Our target is a DUF1993 domain-containing protein from Hyphomonadaceae, or possibly one domain of it. The site combines hydrophobic side chains on its strands with loops rich in acidic residues.

Here is the target: MTTPIYKSTVGVMIRQAEALQAIVAKGCEHLGGDADAFINERLTEDMLPFSFQIRAVCNSAWGNIEAIRAGQAGPPPDMEISTYAQLEALLAETIDNLKSITPEEIDGLLDKDLIFVLGDFKIPFKGLGFLTSFALPNFYFHVTTAYNLLRRKGVELGKRDFLGAMDMNMG

And here is our starting nanobody: EVQLVESGGGLVQAGGSLRLSCVASGINASYSIRAWYRQPPGNERDWVATIFMDITQPADSVKGRFTVSRDNAKNTLYLQMNSLEPEDTATYYCWDYTMKIWGQGTLVTVSS

The predicted pose of the binder on its target:
């Protein structure tokens, strides 16, 4: 029992997060003993480190569903993260949480009001507009940034790893 | 090096206008969320206005009098302050939410 909107939002996030999970696992194998230090690496000086990229993926997916339920969204919450394994666990937990969402629940959130809050700055949204115009683009931005950080570090990654298990119609 | 540098402060008569600038260097962040704050003498830092992309939001206390804008080519954030009142006297700071950095501040003194 899946709907076009569920498939296009939660379904896409699950598929992409699972692909990222495999990418991150390849990263761990490649980095070995350097993995924990790597979480602090940045693509550029004015971008946040790998640890933030994974936290932002999780917040843009599961965290933003919770935010719509609550009527308020914001940046990823502060978390004490010092190891690569903690990021893997966060991503695994996020995937499990996303899989608990039903198409009926997503349908119920589309017209819900919420406010994105950043300090004193506030932006009003409806659930649909938030998911499609902010959460999903932001999710992909951070997934891609995490992928590129690992690829730049020499992890053997390509487009197939990024796309993961494509939803193909093989007749 | 990532830094923010404010300028344009000074002494101005009540009812006057002033434009502050915040020049950013080393910042090319995907999240261009910047704000103006001010610290009146002997008081805590108060929010003045925020710009996220092209969406601006002033604090109620300055709405209609202060306007925030930016010039992306110059990597500069502006605060246009009109109808200044003695209560606007403060050191004005630029803030970047993504990098969590402040500028050094620029002093605005509004005389009666």

Every structure and binding outcome you'll hear about is predicted, not measured. Numbering runs sequentially along each chain, without an antibody scheme.

At the outset, the binder's CDR2 gathers Thr50, Phe52, Ile55 and Gln57 around target Phe121. Binder Ile33 and Tyr97 meet target Leu118, framework Trp47 rests against target Asp120, and both CDR1 and CDR3 reach target Asp46. This design is our running best until a candidate beats it.

We begin with p.Ser30Val/p.Tyr97Thr, whose computed affinity declines relative to the running best. Ser30 in CDR1 has no lasting contact, while Tyr97 in CDR3 lies against target Pro75 and Leu118. Threonine may be too short to cover that patch, but the candidate has no reliable pose, and either replacement could be responsible.

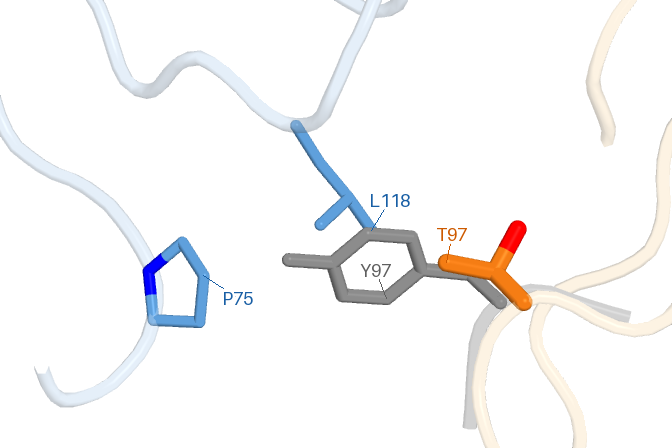
Here is p.Tyr97Thr beside target Pro75 and Leu118, with the old side chain gray, the new one orange and target residues blue. These views use one predicted model apiece and draw its polar contacts as dashes; the description keeps to bonds found in a majority of the models.

With p.Gly26Asn/p.Phe52Ile/p.Gln57Trp in place, predicted binding is far weaker. Binder Gly26 only grazes target Asp46, but Phe52 packs against target Phe121 and Ile123, and Gln57 touches that same Phe121 while hydrogen-bonding to the target's Lys122 backbone. The new arrangement is uncertain, though giving up both the phenyl ring and the amide could plausibly unsettle CDR2.

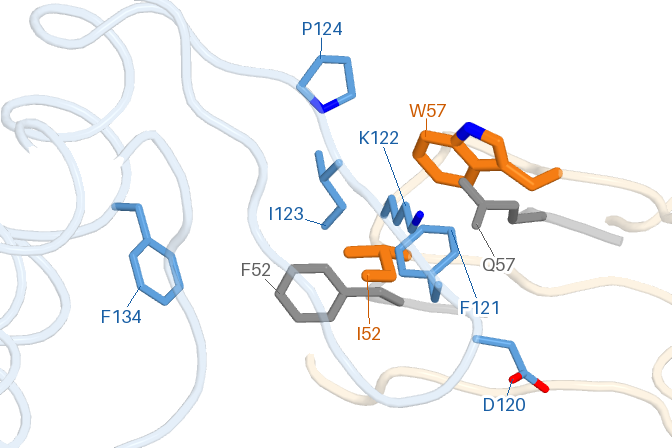
We see p.Gln57Trp and p.Phe52Ile with target Phe121, Lys122, Ile123 and their neighbors.

The binder bearing p.Ala29His/p.Thr50Ser/p.Lys100Tyr is predicted to stick far worse than the running best. Its original Ala29 has no regular partner, Thr50 leans on target Phe121, and Lys100 just brushes target Asp78. Serine removes a methyl group, and tyrosine removes a positive charge near an acid. Either might matter, but we have no dependable complex to inspect.

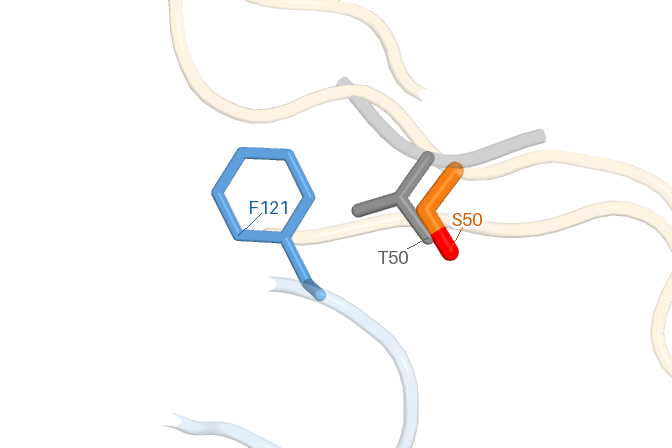
This is p.Thr50Ser next to target Phe121.

With p.Asn28His, the binder is expected to bind about as tightly. This CDR1 position keeps its backbone hydrogen bond to target Asp46, which may explain why the side chain can change. Histidine also packs against that aspartate, and binder Tyr31 picks up target Met47, but the additions bring no clear advantage, so asparagine stays.

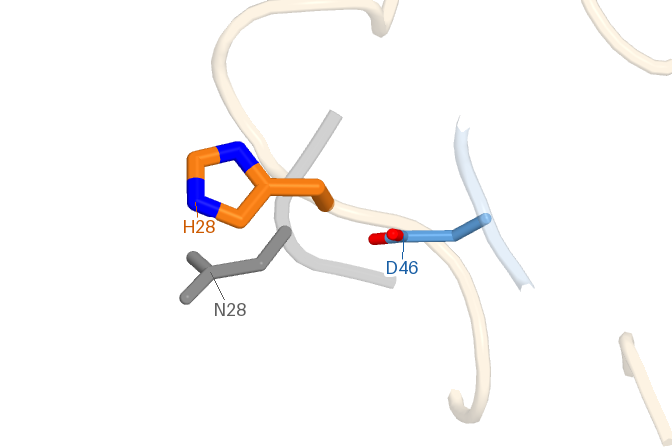
Here p.Asn28His appears with target Asp46.

In silico, the p.Phe52Leu variant's affinity declines. This single CDR2 replacement keeps a hydrophobic side chain where the binder meets target Phe121 and Ile123, yet the complex no longer settles convincingly. I infer that greasiness alone is insufficient here, and that the ring's size or flat face matters.

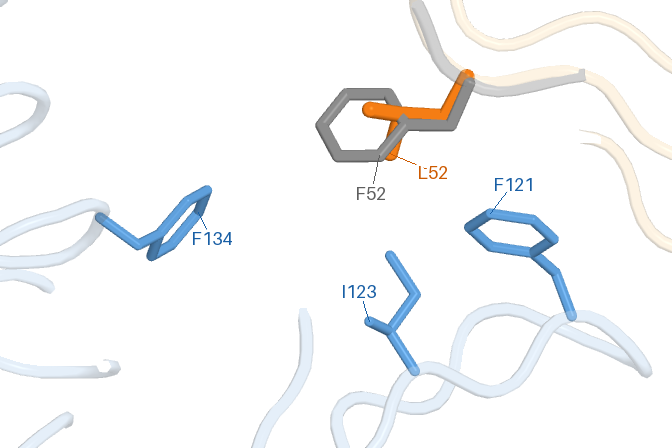
We see p.Phe52Leu among target Phe121, Ile123 and Phe134.

With p.Tyr31Gln/p.Thr50Met in place, modelled binding is weaker than for the running best. Tyr31 in CDR1 makes no consistent contact, whereas Thr50 sits against target Phe121. Both serine and methionine at position 50 have now accompanied a decline and an uncertain pose. Threonine's compact, branched shape may suit the space, although neither replacement comes alone.

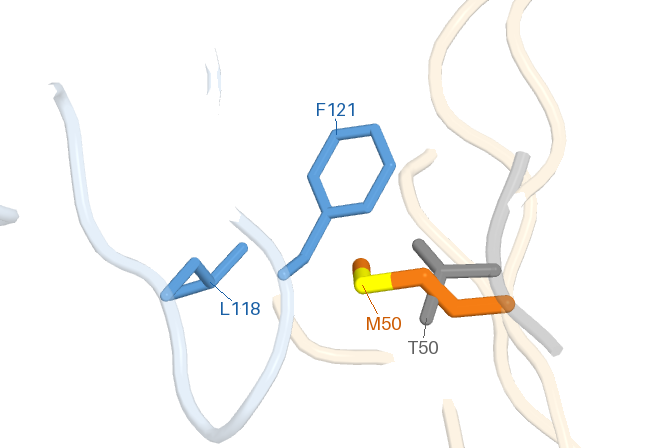
This view shows p.Thr50Met with target Leu118 and Phe121.

The binder bearing p.Gly26Lys/p.Tyr97Leu is predicted to stick about as well as the running best. Its new CDR1 lysine forms a salt bridge with target Glu45, while Leu97 keeps target Leu118 and loses Pro75. Elsewhere, binder Ile27 gains packing against target Asp46, and binder Tyr37 a hydrogen bond to target Asp120. Gains and losses may cancel, and neither replacement is kept.

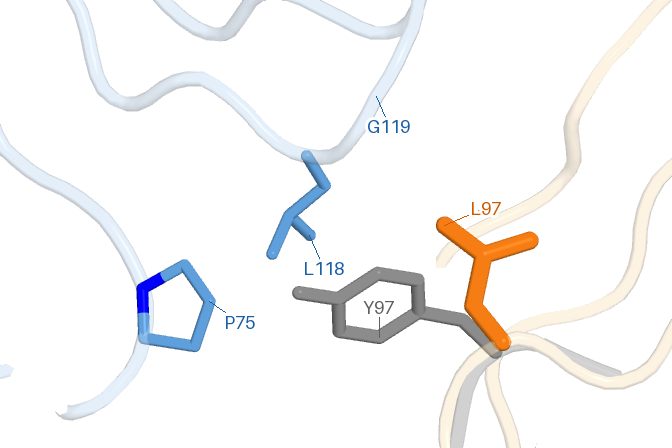
Here is p.Tyr97Leu near target Pro75, Leu118 and Gly119.

With p.Ile33Trp/p.Thr98Leu/p.Met99Tyr, the binder is expected to bind much less tightly. The original residues, in CDR1 and CDR3, rest on target Leu118, Leu48 and Asp46, respectively. Each replacement adds bulk where the surfaces already meet, so crowding is a reasonable guess, though no trustworthy pose shows us where.

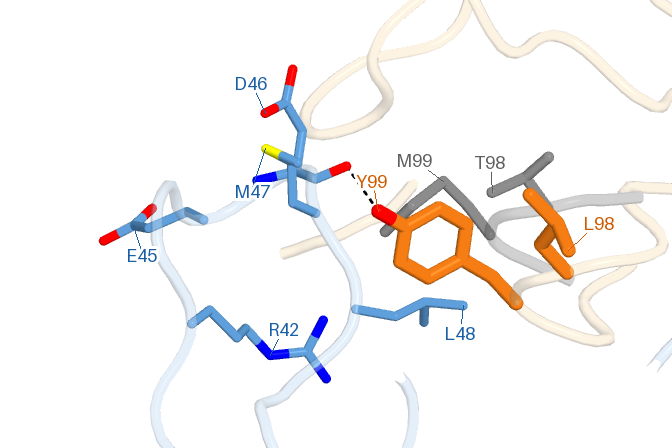
We see p.Met99Tyr and p.Thr98Leu beside target Arg42 and Glu45 through Leu48.

For p.Ile27Met/p.Ser30Ala/p.Phe52Tyr, computed affinity falls below that of the running best, still our starting design. In CDR1, Ile27 hardly reaches target Asp46 and Ser30 has no steady partner. Tyrosine keeps the ring at position 52 but adds a hydroxyl, which might sit poorly against target Phe121 and Ile123. With the pose unresolved, the CDR1 replacements remain suspects too.

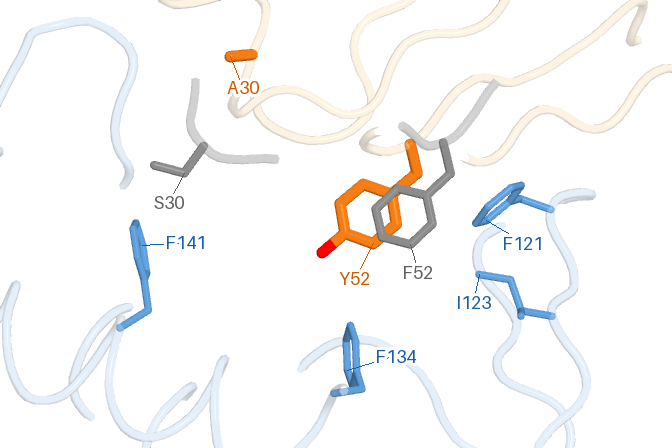
Here p.Phe52Tyr and p.Ser30Ala appear with target Phe121, Ile123, Phe134 and Phe141.

With p.Ile33Pro in place, predicted binding is stronger, and this becomes the running best. Both isoleucine and proline pack against target Leu118, so the contacts don't explain the gain. Proline restricts the backbone, and perhaps holds this end of CDR1 in a useful shape while still offering a nonpolar surface.

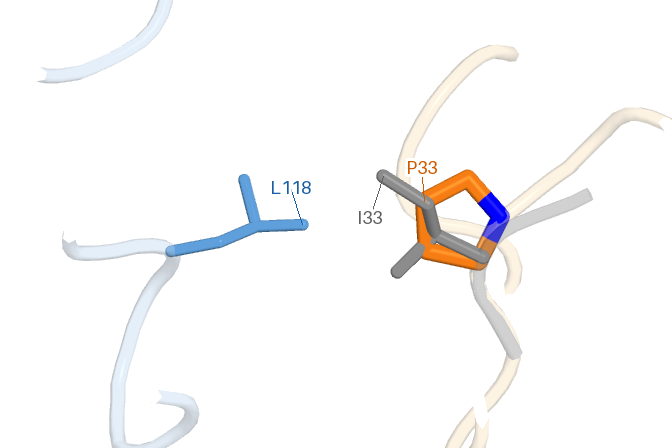
This is p.Ile33Pro beside target Leu118.

On that background, the binder bearing p.Tyr97Trp is predicted to stick about as well as the running best. Tyrosine here contacts target Leu118, and the larger tryptophan extends to target Gly119 as well. This CDR3 position seems to accommodate the extra surface without much reward, so the running best is unchanged.

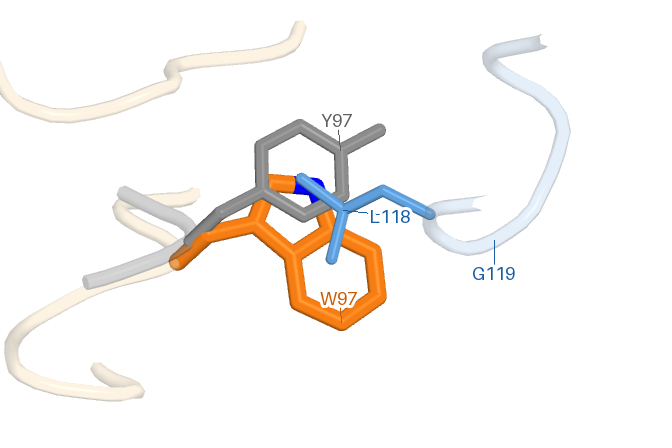
We see p.Tyr97Trp with target Leu118 and Gly119.

With p.Ile55Lys/p.Thr98Tyr, the binder is expected to bind far less tightly. Ile55 in CDR2 presses on target Phe121, while Thr98 in CDR3 now only skims target Leu48. Lysine could bring a charge into a hydrophobic cluster, and tyrosine could crowd the target loop. No convincing pose emerges, and we cannot separate those possibilities.

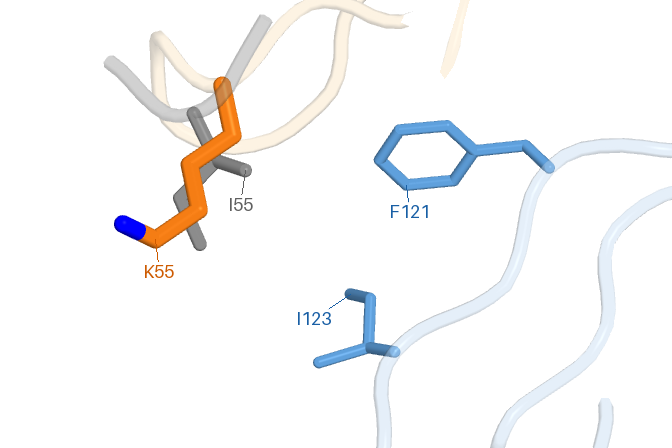
Here is p.Ile55Lys near target Phe121 and Ile123.

In silico, the p.Ser32Gly/p.Met99Phe variant's affinity improves, and both replacements join Pro33 in the running best. Position 32 in CDR1 has no stable contact before or after, and Phe99 in CDR3 lies against target Asp46 as methionine did. What's new is at target Glu45, which gains packing from binder Ile27 and a backbone hydrogen bond from binder Asn28. Glycine may let CDR1 settle differently, or the ring may fit the target loop better, so the credit belongs to the pair.

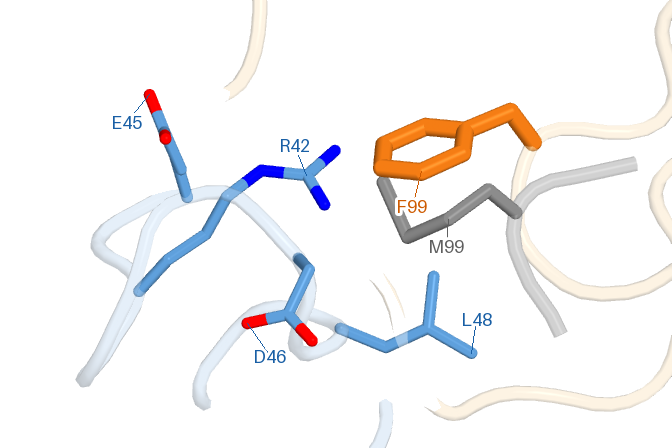
This view shows p.Met99Phe with target Arg42, Glu45, Asp46 and Leu48.

With p.Ser30Leu/p.Phe52Trp/p.Tyr97Trp in place, modelled binding is stronger than for the running best, and all three carry forward. Going in, binder Phe52 contacts target Leu118 and Phe121. Tryptophan instead meets target Phe116, Phe121 and Phe134, an aromatic cluster that seems suited to its broad ring. Binder Trp97 again adds target Gly119, position 30 still only grazes target Asp46, and a hydrogen bond present in the previous design, from binder Tyr37 to target Asp120, is lost. Since Trp97 alone made little difference earlier, Trp52 is a tempting explanation, but no candidate isolates it.

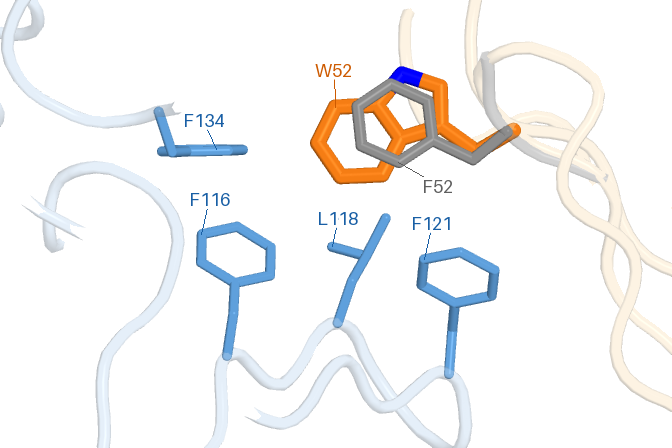
We see p.Phe52Trp among target Phe116, Leu118, Phe121 and Phe134.

The binder bearing p.Met53Leu is predicted to stick about as well as the running best. Met53 in CDR2 makes only glancing contact with target Ile123, and leucine makes none that lasts. That contact apparently contributes little, and methionine stays.

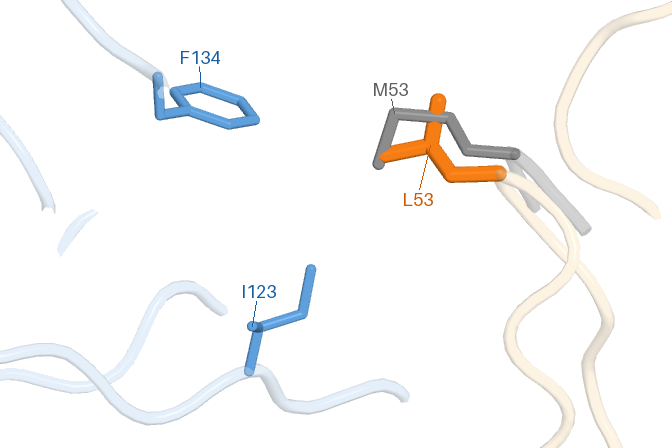
Here p.Met53Leu appears with target Ile123 and Phe134.

So the best design overall carries p.Ser30Leu/p.Ser32Gly/p.Ile33Pro/p.Phe52Trp/p.Tyr97Trp/p.Met99Phe. Its interface is modelled with confidence, and its predicted binding is far better than that of the starting design.

Here is its sequence: EVQLVESGGGLVQAGGSLRLSCVASGINALYGPRAWYRQPPGNERDWVATIWMDITQPADSVKGRFTVSRDNAKNTLYLQMNSLEPEDTATYYCWDWTFKIWGQGTLVTVSS

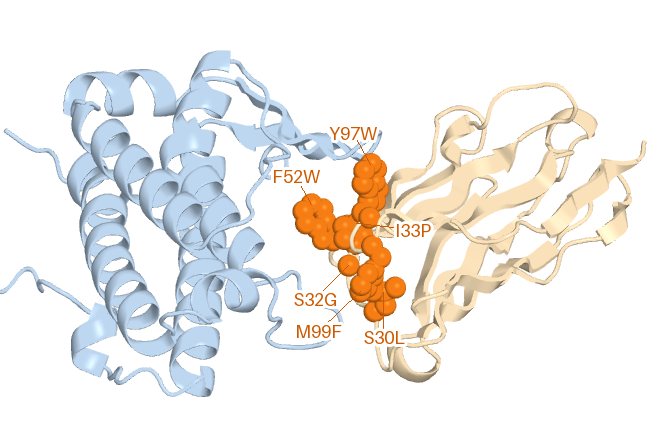
The whole complex shows the target in pale blue and the binder in pale orange, with side chains that differ from the start as orange spheres.

What, then, does this target want? The predictions favor a close, largely hydrophobic enclosure of target Phe121: a broad aromatic at binder position 52, tryptophan in our best design, with compact Thr50, nonpolar Ile55, and Gln57 bonding to the target's Lys122 backbone. Binder Trp47 covers the neighboring target Asp120. Against target Leu118, they favor proline at binder position 33, the only replacement to help when tried alone, and a sizeable hydrophobic group at 97, where tyrosine, tryptophan and perhaps leucine all serve.

Along the acidic loops, the favored design sets binder Ile27 and the Asn28 backbone against target Glu45, contacts that arrive with Gly32 and Phe99 together. Binder Phe99 and Thr98 rest on target Asp46 and Leu48, respectively, and binder Lys100 forms a salt bridge with target Asp78.

The predictions argue against an aliphatic side chain at binder position 52. More tentatively, because these replacements come in groups, they discourage tyrosine there, resizing Thr50, putting a charge at 55, giving up Gln57 or Lys100, shrinking 97 to threonine, and adding bulk at 33 or 98.